The target was an NAD(P)H-dependent FMN reductase from Actinomycetes, possibly a single domain of it: MDDWPRMAIIVDGPDPAGRAVADWLADLACHRHGIEADLLDLGAAGLPEVADRHVPTPPAVRDLAPWLAVAAGFVVVVPPRSPASLENAVVWWGPGWRGKPVAFASPAPNPDRLPALRRLRDLFTAAHAVLVDEVVGFRDPRREERAARVLDELAALATGSSTQQRKE

The starting binder was a nanobody, numbered here sequentially along its chain: QVQLVESGGGLVQAGGSLRLSCAASGSISSIIVMGWYRQAPGKERELVAAIFSGGGRTYYADSVKGRFTISRDNAKNTVYLQMNSLKPEDTAVYYCAALLNGSALLYWGQGTQVTVSS

This is the structural model for those sequences.
């Protein structure tokens, strides 16, 4: 219990639907062995929505980066339209994602077809994250079964997967 | 919703030790991690050490590994930073910080000065 991998469930902004998905996932994880999940609402962090790399990194991004670096993995709640602030956060925290498992969930009815999901997958792939292919759709009648599989895969990747460093 | 009160800073000679304390009050059950940042004059704040709730898992910046130890007293809702083998470059204002579940906004203490003389 005390040594379970800690996952960050990331939601961006005051979107009630996205927050409901995040809360539901956190509750589901709370009742499972082998994983702990914490909710991070990036809307409170004041991340810029304009992708302008010529401005200094916001203090909120800088101050949060070390906490994200110690997370064992992530579940990103994907809104129907991708906010630039979430995409910017992925770019700004770049090296912190390397080798970490990332899964996706969404309040949208058909999340596998969302352009926002495709863009986030591309960004996380460029950052060398390890993507979990199955997406948790909150409107799916089997959402609990899907979420359980995704959380199990995340936990296995976080505890059992080795980077090249672990073989040393 | 959370108040953090630091104590224990001061002036110490190089090679000496200090113990910082951070007492938390308010919505403390929501805290997922507490830690210590430091900010030297003219520098950005940096995370020094952190301790996670529920597991006692810790984090240390490379610059303090082996010299600093973070610990928690759950009965007092207090986090400690034991700083040994202090160096002049450890001189900074040390801030207690907490991250609450459901927020990406850090809560901050007011800071305590640590000065290490050579």
């Amino acid at each position: 219990m005390d040594d379970w991998p800690r996952m960050a469930i990331i939601v961006d902004g005051p979107d009630p639907a996205g927050r409901a998905v995040a809360d539901w996932l956190a509750d589901l994880a709370c009742h499972r062995h082998g994983i702990e999940a914490d909710l991070l609402d990036l809307g409170a962090a004041g991340l810029p929505e304009v992708a302008d790399r010529h401005v200094p990194t916001p203090p909120a991004v800088r101050d949060l980066a070390p906490w994200l670096a110690v997370a064992a993995g992530f579940v990103v709640v994907v809104p129907p339209r991708s906010p630039a602030s979430l995409e910017n956060a992925v770019v700004w925290w770049g090296p912190g994602w390397r080798g970490k498992p990332v899964a996706f969930a969404s309040p949208a009815p058909n999340p596998d077809r969302l352009p926002a999901l495709r863009r986030l997958r591309d960004l996380f792939t460029a950052a060398h994250a390890v993507l979990v292919d199955e997406v948790v759709g909150f409107r799916d009648p089997r959402r609990e079964e899907r979420a359980a599989r995704v959380l199990d895969e995340l936990a296995a990747l976080a505890t059992g997967s080795s980077t090249q460093q672990r073989k040393e | 919703q959370v108040q953090l009160v630091e104590s224990g800073g001061g002036l110490v000679q190089a090679g000496g030790s200090l113990r910082l304390s951070c007492a938390a009050s308010g919505s403390i059950s929501s805290i997922i991690v507490m830690g210590w940042y430091r900010q030297a004059p003219g520098k950005e704040r940096e995370l020094v050490a952190a301790i996670f709730s529920g597991g006692g898992r810790t984090y240390y910046a490379d610059s303090v590994k082996g010299r600093f130890t973070i610990s928690r007293d759950n009965a007092k809702n207090t986090v400690y930073l034991q700083m040994n083998s202090l160096k002049p470059e450890d001189t900074a204002v040390y801030y207690c910080a907490a991250l609450l579940n459901g927020s990406a906004l850090l809560y901050w203490g007011q800071g305590t000065q640590v000065t290490v003389s050579s």

The site had two neighbouring parts. The binder's CDR3 ran along a target strand and loop, from Asp38 to Asp41, pairing backbone with backbone. Its framework and CDR loops also covered a helical face, where the target's hydrophobic Leu64, Pro66, Trp67 and Val70 lay beside the charged Arg62 and Asp63. All structures and binding effects described here are predictions, not experimental findings.

After Y59V+L99I+L106S, the predicted affinity was far lower than for the starting design, which remained the current lead. Tyr59 in CDR2 had rested on target Val70, while in CDR3 Leu99 had met target Leu40 and Leu106 had covered target Asp63 and Trp67. The variant could not be placed reliably, but shortening two side chains and reshaping a third plausibly removed hydrophobic contact.

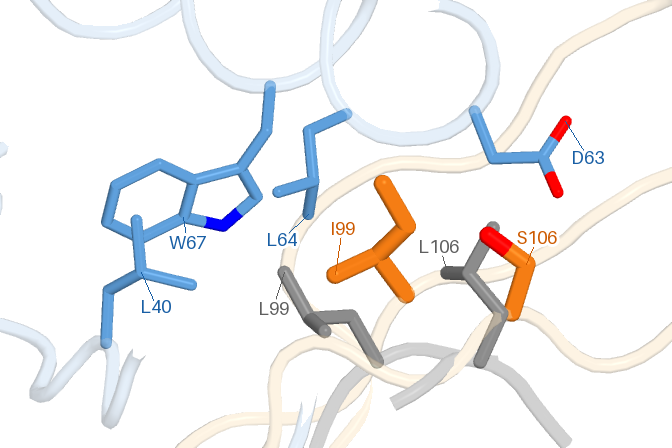
L99I and L106S near target Leu40, Asp63, Leu64 and Trp67, with old side chains gray, new ones orange and target residues blue. Throughout, dashed lines are the polar contacts of just the one model drawn; some don't hold up in repeat predictions, and the text doesn't count them.

Comparing I32Y+A104L with the current lead, the predicted advantage went to the lead. Ile32 in CDR1 had touched target Asp38. Ala104 in CDR3 had made a backbone hydrogen bond to target Asp41 and fitted against Leu42 and Leu64. Both replacements were larger, so crowding was possible, though no dependable pose emerged to show it.

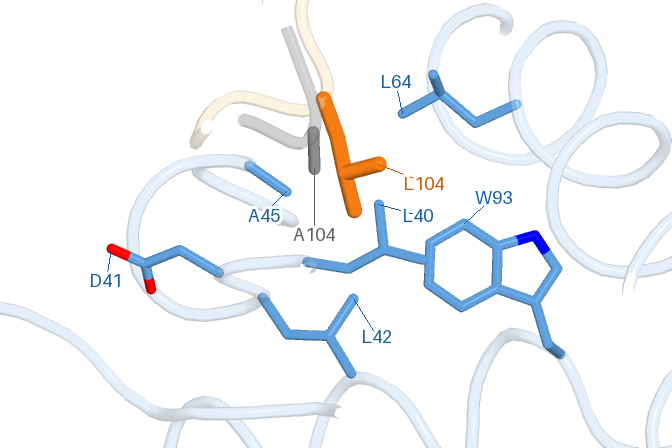
A104L near target Asp41, Leu42 and Leu64.

The expectation from modelling was that G55L+N101M weakened binding. Gly55 in CDR2 had no lasting target contact, whereas Asn101 in CDR3 had hydrogen-bonded to the backbone of target Leu39. A methionine side chain is poorly suited to that bond, but with the variant's position uncertain, the cause stayed open.

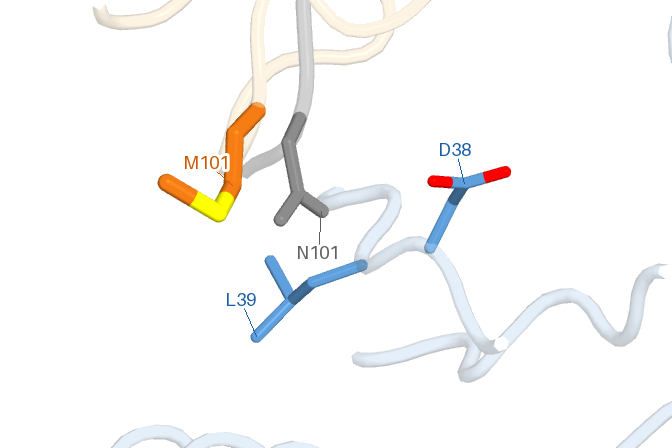
N101M beside target Asp38 and Leu39.

In the predictions, L100I+N101A+A104I appeared to compromise binding. The binder's Leu100 had only grazed target Leu39. Alanine removed the amide of Asn101, and isoleucine put a branched side chain where Ala104 had met target Leu42 and Leu64. No trustworthy complex resulted, although this second enlargement of Ala104 suggested that room there was limited.

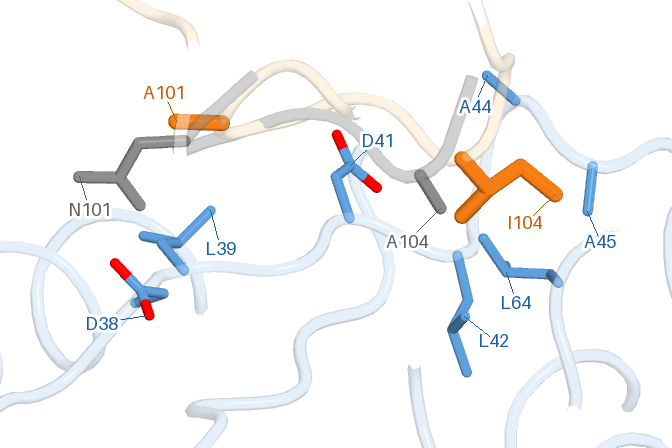
A104I and N101A among target Leu39, Asp41, Leu42 and Leu64.

With G55Y+G102E+S103T, the computed affinity was lower. Gly102 in CDR3 had paired with the backbone of target Leu39, Ser103 had lightly brushed the same stretch, and Gly55 had been free of steady contacts. The binding mode became uncertain. A new carboxylate near the target's aspartates may have been unfavourable, but it was not tested alone.

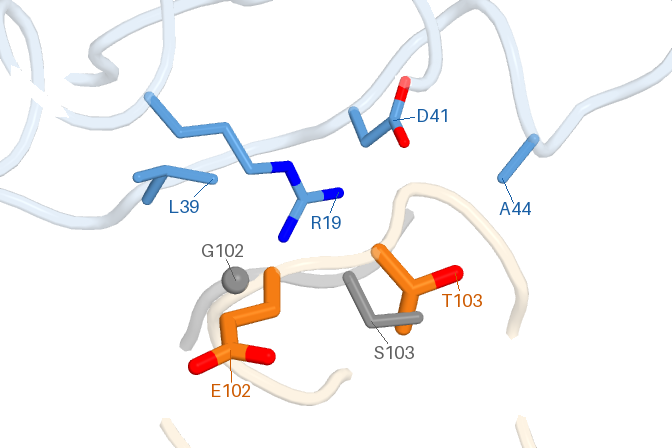
G102E and S103T near target Arg19, Leu39 and Asp41.

Between G55S+G56S+N101W+L105P and the current lead, the modelled binding favoured the lead. Neither CDR2 glycine had held the target, Asn101 had bonded to target Leu39, and Leu105 in CDR3 had skimmed target Ala44. Replacing glycines and adding proline restricts a backbone, which may have distorted the loops, though there was no reliable structure to check.

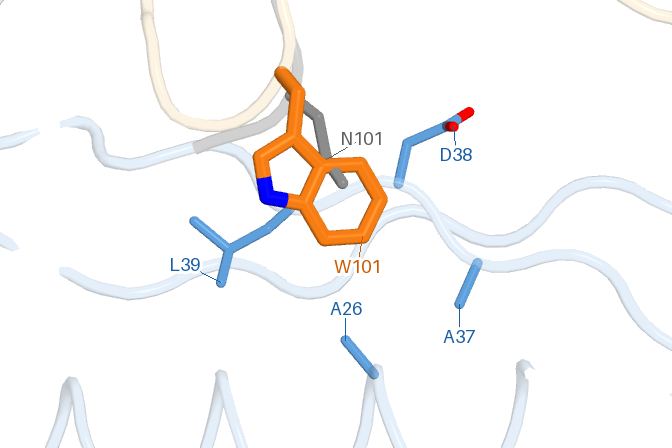
N101W near target Ala26, Asp38 and Leu39.

The modelling suggested that Y59M+N101Y strengthened binding, and this variant became the current lead. Where Tyr59 had touched only target Val70, the flexible Met59 reached Trp67 as well. Tyr101 gave up the asparagine's hydrogen bond and lay against target Asp38 and Leu39. Broader nonpolar contact at either position could have outweighed that loss and the loss of the binder's Ala104 contact with target Leu64.

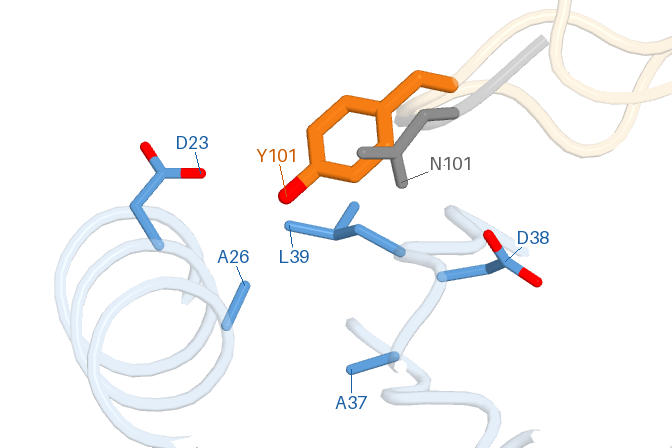
N101Y beside target Ala26, Asp38 and Leu39.

As computed, S103G+L106E appeared to impair binding. Gly103 gained a backbone hydrogen bond to target Asp41, but Glu106 left the leucine's place on target Asp63 and Trp67 and touched Ala44 instead. The binder's Tyr37 also stopped leaning on target Trp67. A carboxylate was probably a poor substitute for leucine between an acid and an aromatic ring.

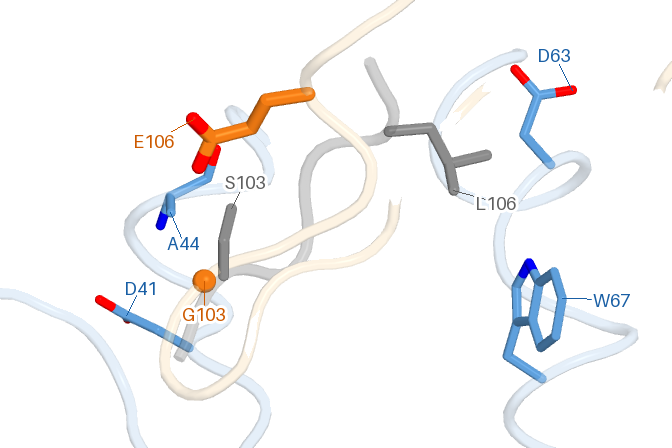
S103G and L106E with target Asp41, Ala44, Asp63 and Trp67.

After G102Y+L105K, the predicted affinity was about the same, and the lead was kept. Tyr102 preserved the backbone bond to target Leu39 and added ring contacts with Val11, Arg19 and Leu39. Lys105 lost the leucine's contact with target Ala45 and only brushed Ala44. A gain and a loss may have cancelled, or both may have mattered little.

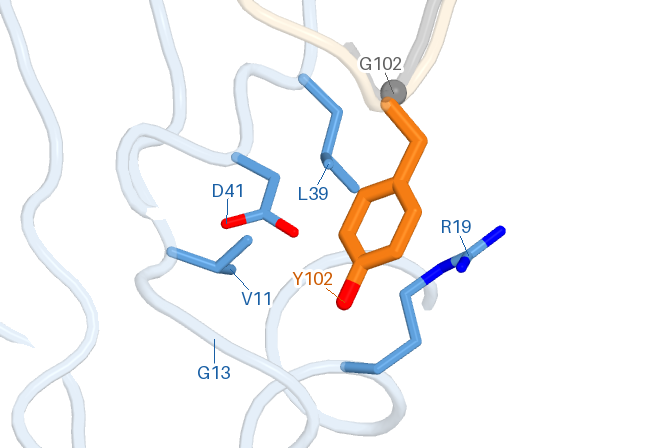
G102Y near target Val11, Arg19 and Leu39.

Setting S30R+Y101F against the current lead gave roughly a tie in predicted binding, so neither substitution was kept. Phe101 still met target Asp38 and Leu39 and also reached Ala26, suggesting that the tyrosine hydroxyl was dispensable. In CDR1, Ser30 had made no steady contact, and Arg30 came near target Arg19, a potentially repulsive pairing.

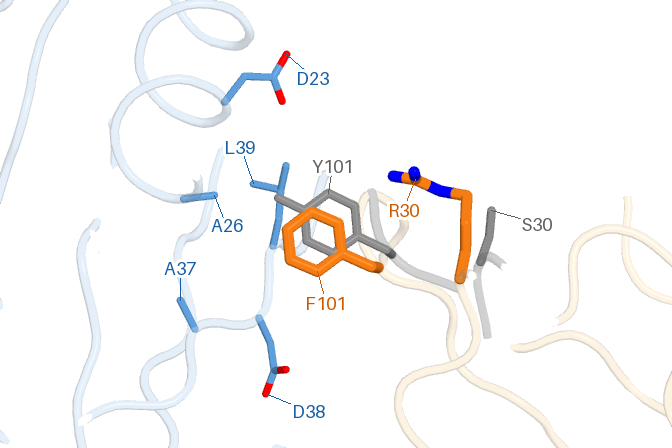
Y101F and S30R, with target Ala26, Asp38 and Leu39.

The expectation was that S30R+V33S+G102Y strengthened binding greatly, and it became the current lead. This time Tyr102 lay against target Val11, Arg19, Ala22, Asp23 and Leu39, hydrogen-bonding to Asp23 and the Arg19 backbone while keeping its backbone pairing with Leu39. The binder's Ser103 gained a backbone bond to target Asp41. Arg30 made no lasting contact, and Ser33 touched target Trp67 as valine had.

The tyrosine was the likeliest contributor, offering both a broad ring and a hydroxyl. However, it had brought no net gain alongside L105K, when those extra hydrogen bonds were absent, so its benefit may have depended on its neighbours.

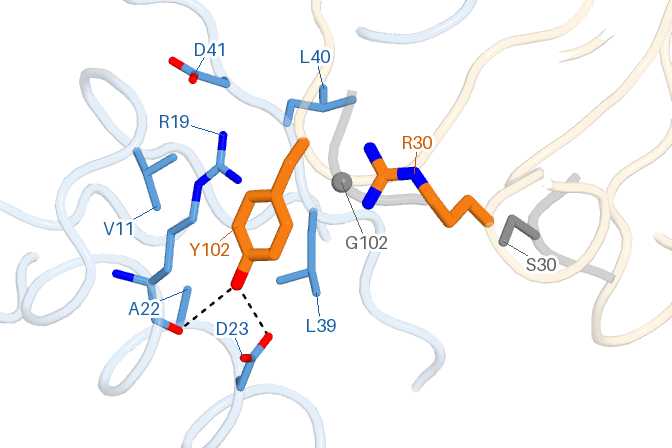
G102Y and S30R, with target Val11, Arg19, Ala22, Asp23 and Leu39.

In the modelling, G54S+G55I+R57E+Y101E appeared to boost binding, and it took over as the current lead. In CDR2, Gly54 and Gly55 had made backbone hydrogen bonds to target Arg6 and Glu36, respectively. Now Ser54 hydrogen-bonded to Glu36 and Ile55 rested against it. Arg57 had barely reached target Arg6, whereas Glu57 formed a salt bridge with it, a charge match that plausibly helped. Glu101 kept the contact with target Leu39, showing that this position did not require a ring. The combined gain came despite Tyr102 fitting less closely against target Ala22 and Asp23.

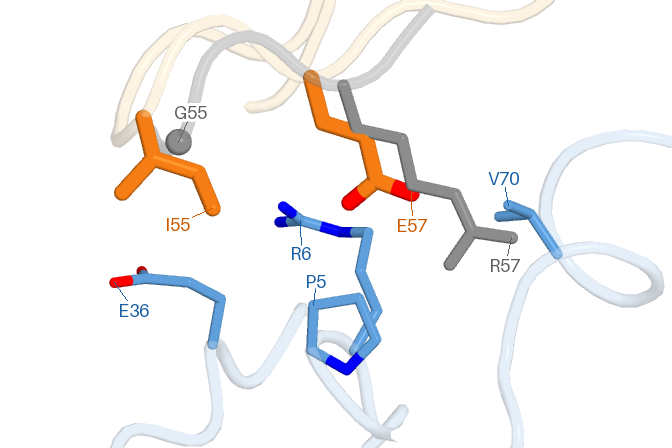
R57E and G55I near target Arg6 and Glu36.

After F52D+L99G+S103L+L105A, the predicted affinity was far lower. Phe52 in CDR2 had spanned target Arg6, Trp67 and Val70, and Leu99 had met target Leu40, Leu64 and Trp67. Ser103 had bonded to target Asp41, and Leu105 had touched target Ala45. The variant found no convincing placement, perhaps because so much hydrophobic surface was removed at once.

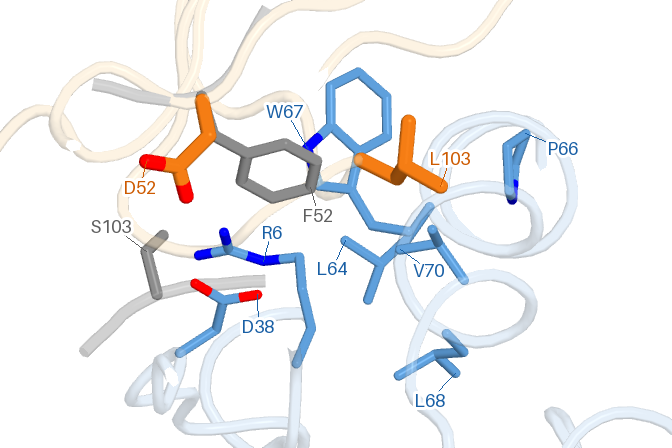
F52D and S103L laid onto the earlier design's pose, with target Arg6, Leu64, Trp67 and Val70.

For S33F+I55N against the current lead, the computed advantage lay with the lead. Phe33 touched target Trp67 as serine had, but the binder's Ala50 lost its contact with that ring. Asn55 left target Glu36 and only grazed Arg6. Ser54 also lost its hydrogen bond to Glu36, and Glu57 lay less closely against Arg6. These losses seemingly outweighed a new salt bridge from the binder's Arg30 to target Glu36.

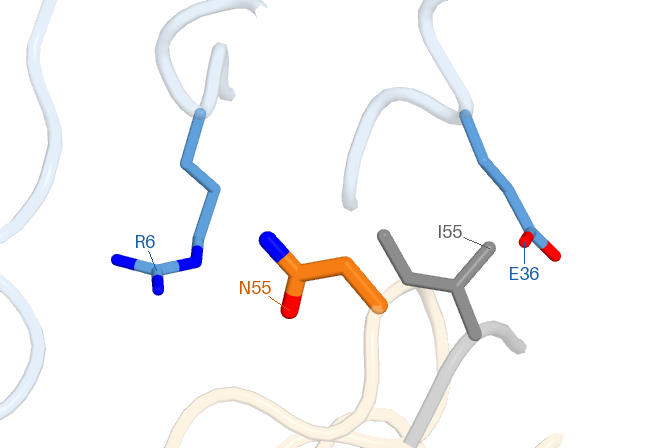
I55N near target Arg6 and Glu36.

The prediction was that F52L+M59L+L99W+L105N weakened binding severely. Phe52, Met59 and Leu99 had all converged on target Trp67, with Met59 also covering Pro66 and Val70, while Leu105 had touched target Ala45. No credible pose was obtained. The three replacements around Trp67 were still hydrophobic, hinting that shape mattered too, although the polar Asn105 could have contributed.

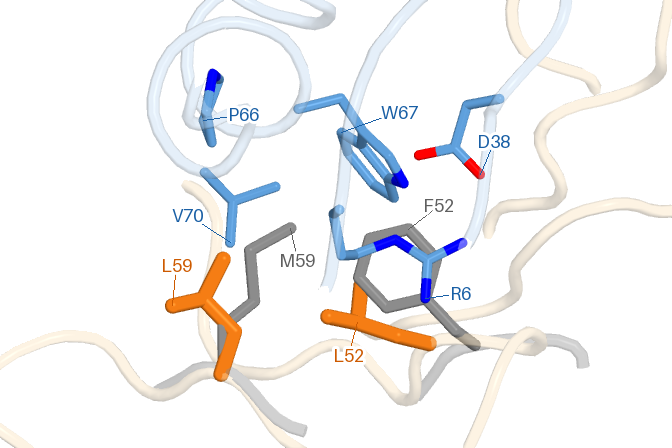
F52L and M59L laid onto the earlier design's pose, with target Arg6, Pro66, Trp67 and Val70.

As modelled, F52E+L100K+Y102R appeared to compromise binding heavily. Glu52 lost the ring's contacts with target Trp67 and Val70 and sat near the like charges of Glu36 and Asp38. Arg102 kept the backbone pairing with target Leu39 but lost the tyrosine's other hydrogen bonds and lay against the positive Arg19. Lys100 lost only a faint contact with target Leu39. Positions 52 and 102 thus both traded an aromatic fit for probable repulsion.

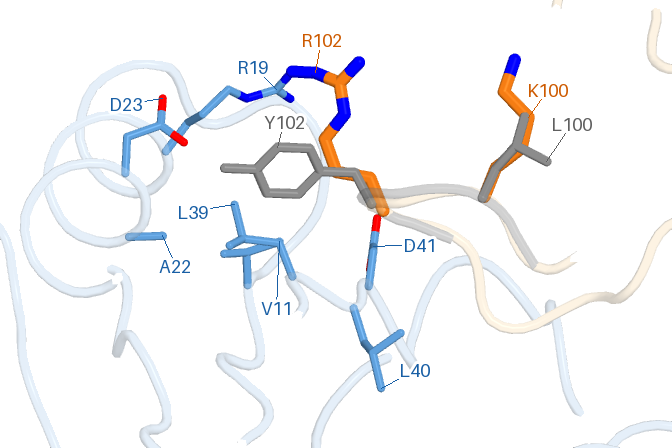
Y102R and L100K with target Val11, Arg19, Asp23 and Leu39.

With Y102G+L106F, the predicted affinity was far lower. Gly102 retained only the backbone bond to target Leu39, giving up Val11, Arg19 and Asp23, and the binder's Glu101 now sat near the like charge of target Asp23. Phe106 touched target Asp63 and Leu64 but no longer Trp67. The result fitted an important role for Tyr102, though the change at 106 may have shared the blame.

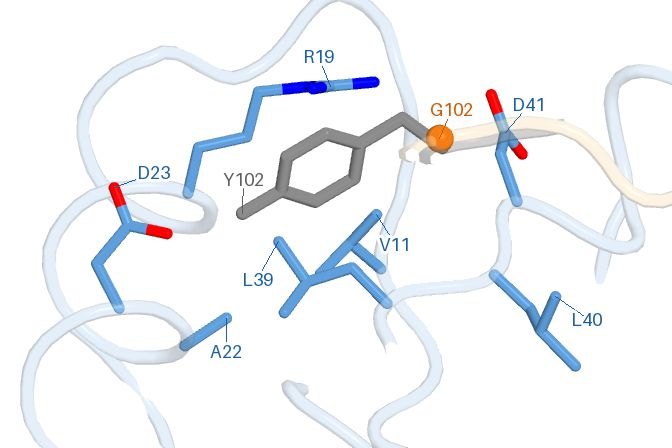
Y102G near target Val11, Arg19, Asp23 and Leu39.

The best design overall carried S30R+V33S+G54S+G55I+R57E+Y59M+N101E+G102Y. It had a confidently modelled interface and was predicted to bind far better than the start: QVQLVESGGGLVQAGGSLRLSCAASGSISRIISMGWYRQAPGKERELVAAIFSSIGETMYADSVKGRFTISRDNAKNTVYLQMNSLKPEDTAVYYCAALLEYSALLYWGQGTQVTVSS

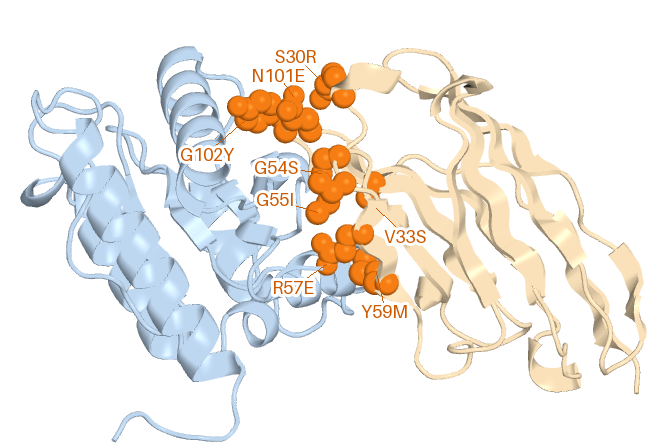
The whole final complex, with the target pale blue, the binder pale orange and side chains that differ from the start as orange spheres.

For this target, the predictions favoured a well-fitted hydrophobic cover over Trp67 and its neighbours, supplied by the binder's Phe52, Met59, Leu99 and Leu106. Every variant that altered position 52, 99 or 106 fared worse, though always with other substitutions present. Along the target's Leu39 to Asp41 stretch, they favoured CDR3 backbone pairing, a small residue at 104, and a tyrosine at 102 reaching target Val11, Arg19 and Asp23. Position 101 was more tolerant, accepting tyrosine, phenylalanine or glutamate.

Around the edges, the favoured design matched the target's polar groups. The binder's Glu57 paired with target Arg6, Ser54 and Ile55 met target Glu36, and framework Glu44 and Arg45 paired with target Arg62 and Asp63. The predictions argued against acids at binder positions 52 and 106, a positive charge at 102 facing target Arg19, extra bulk at 104, and reshaping the side chains that fitted around target Trp67.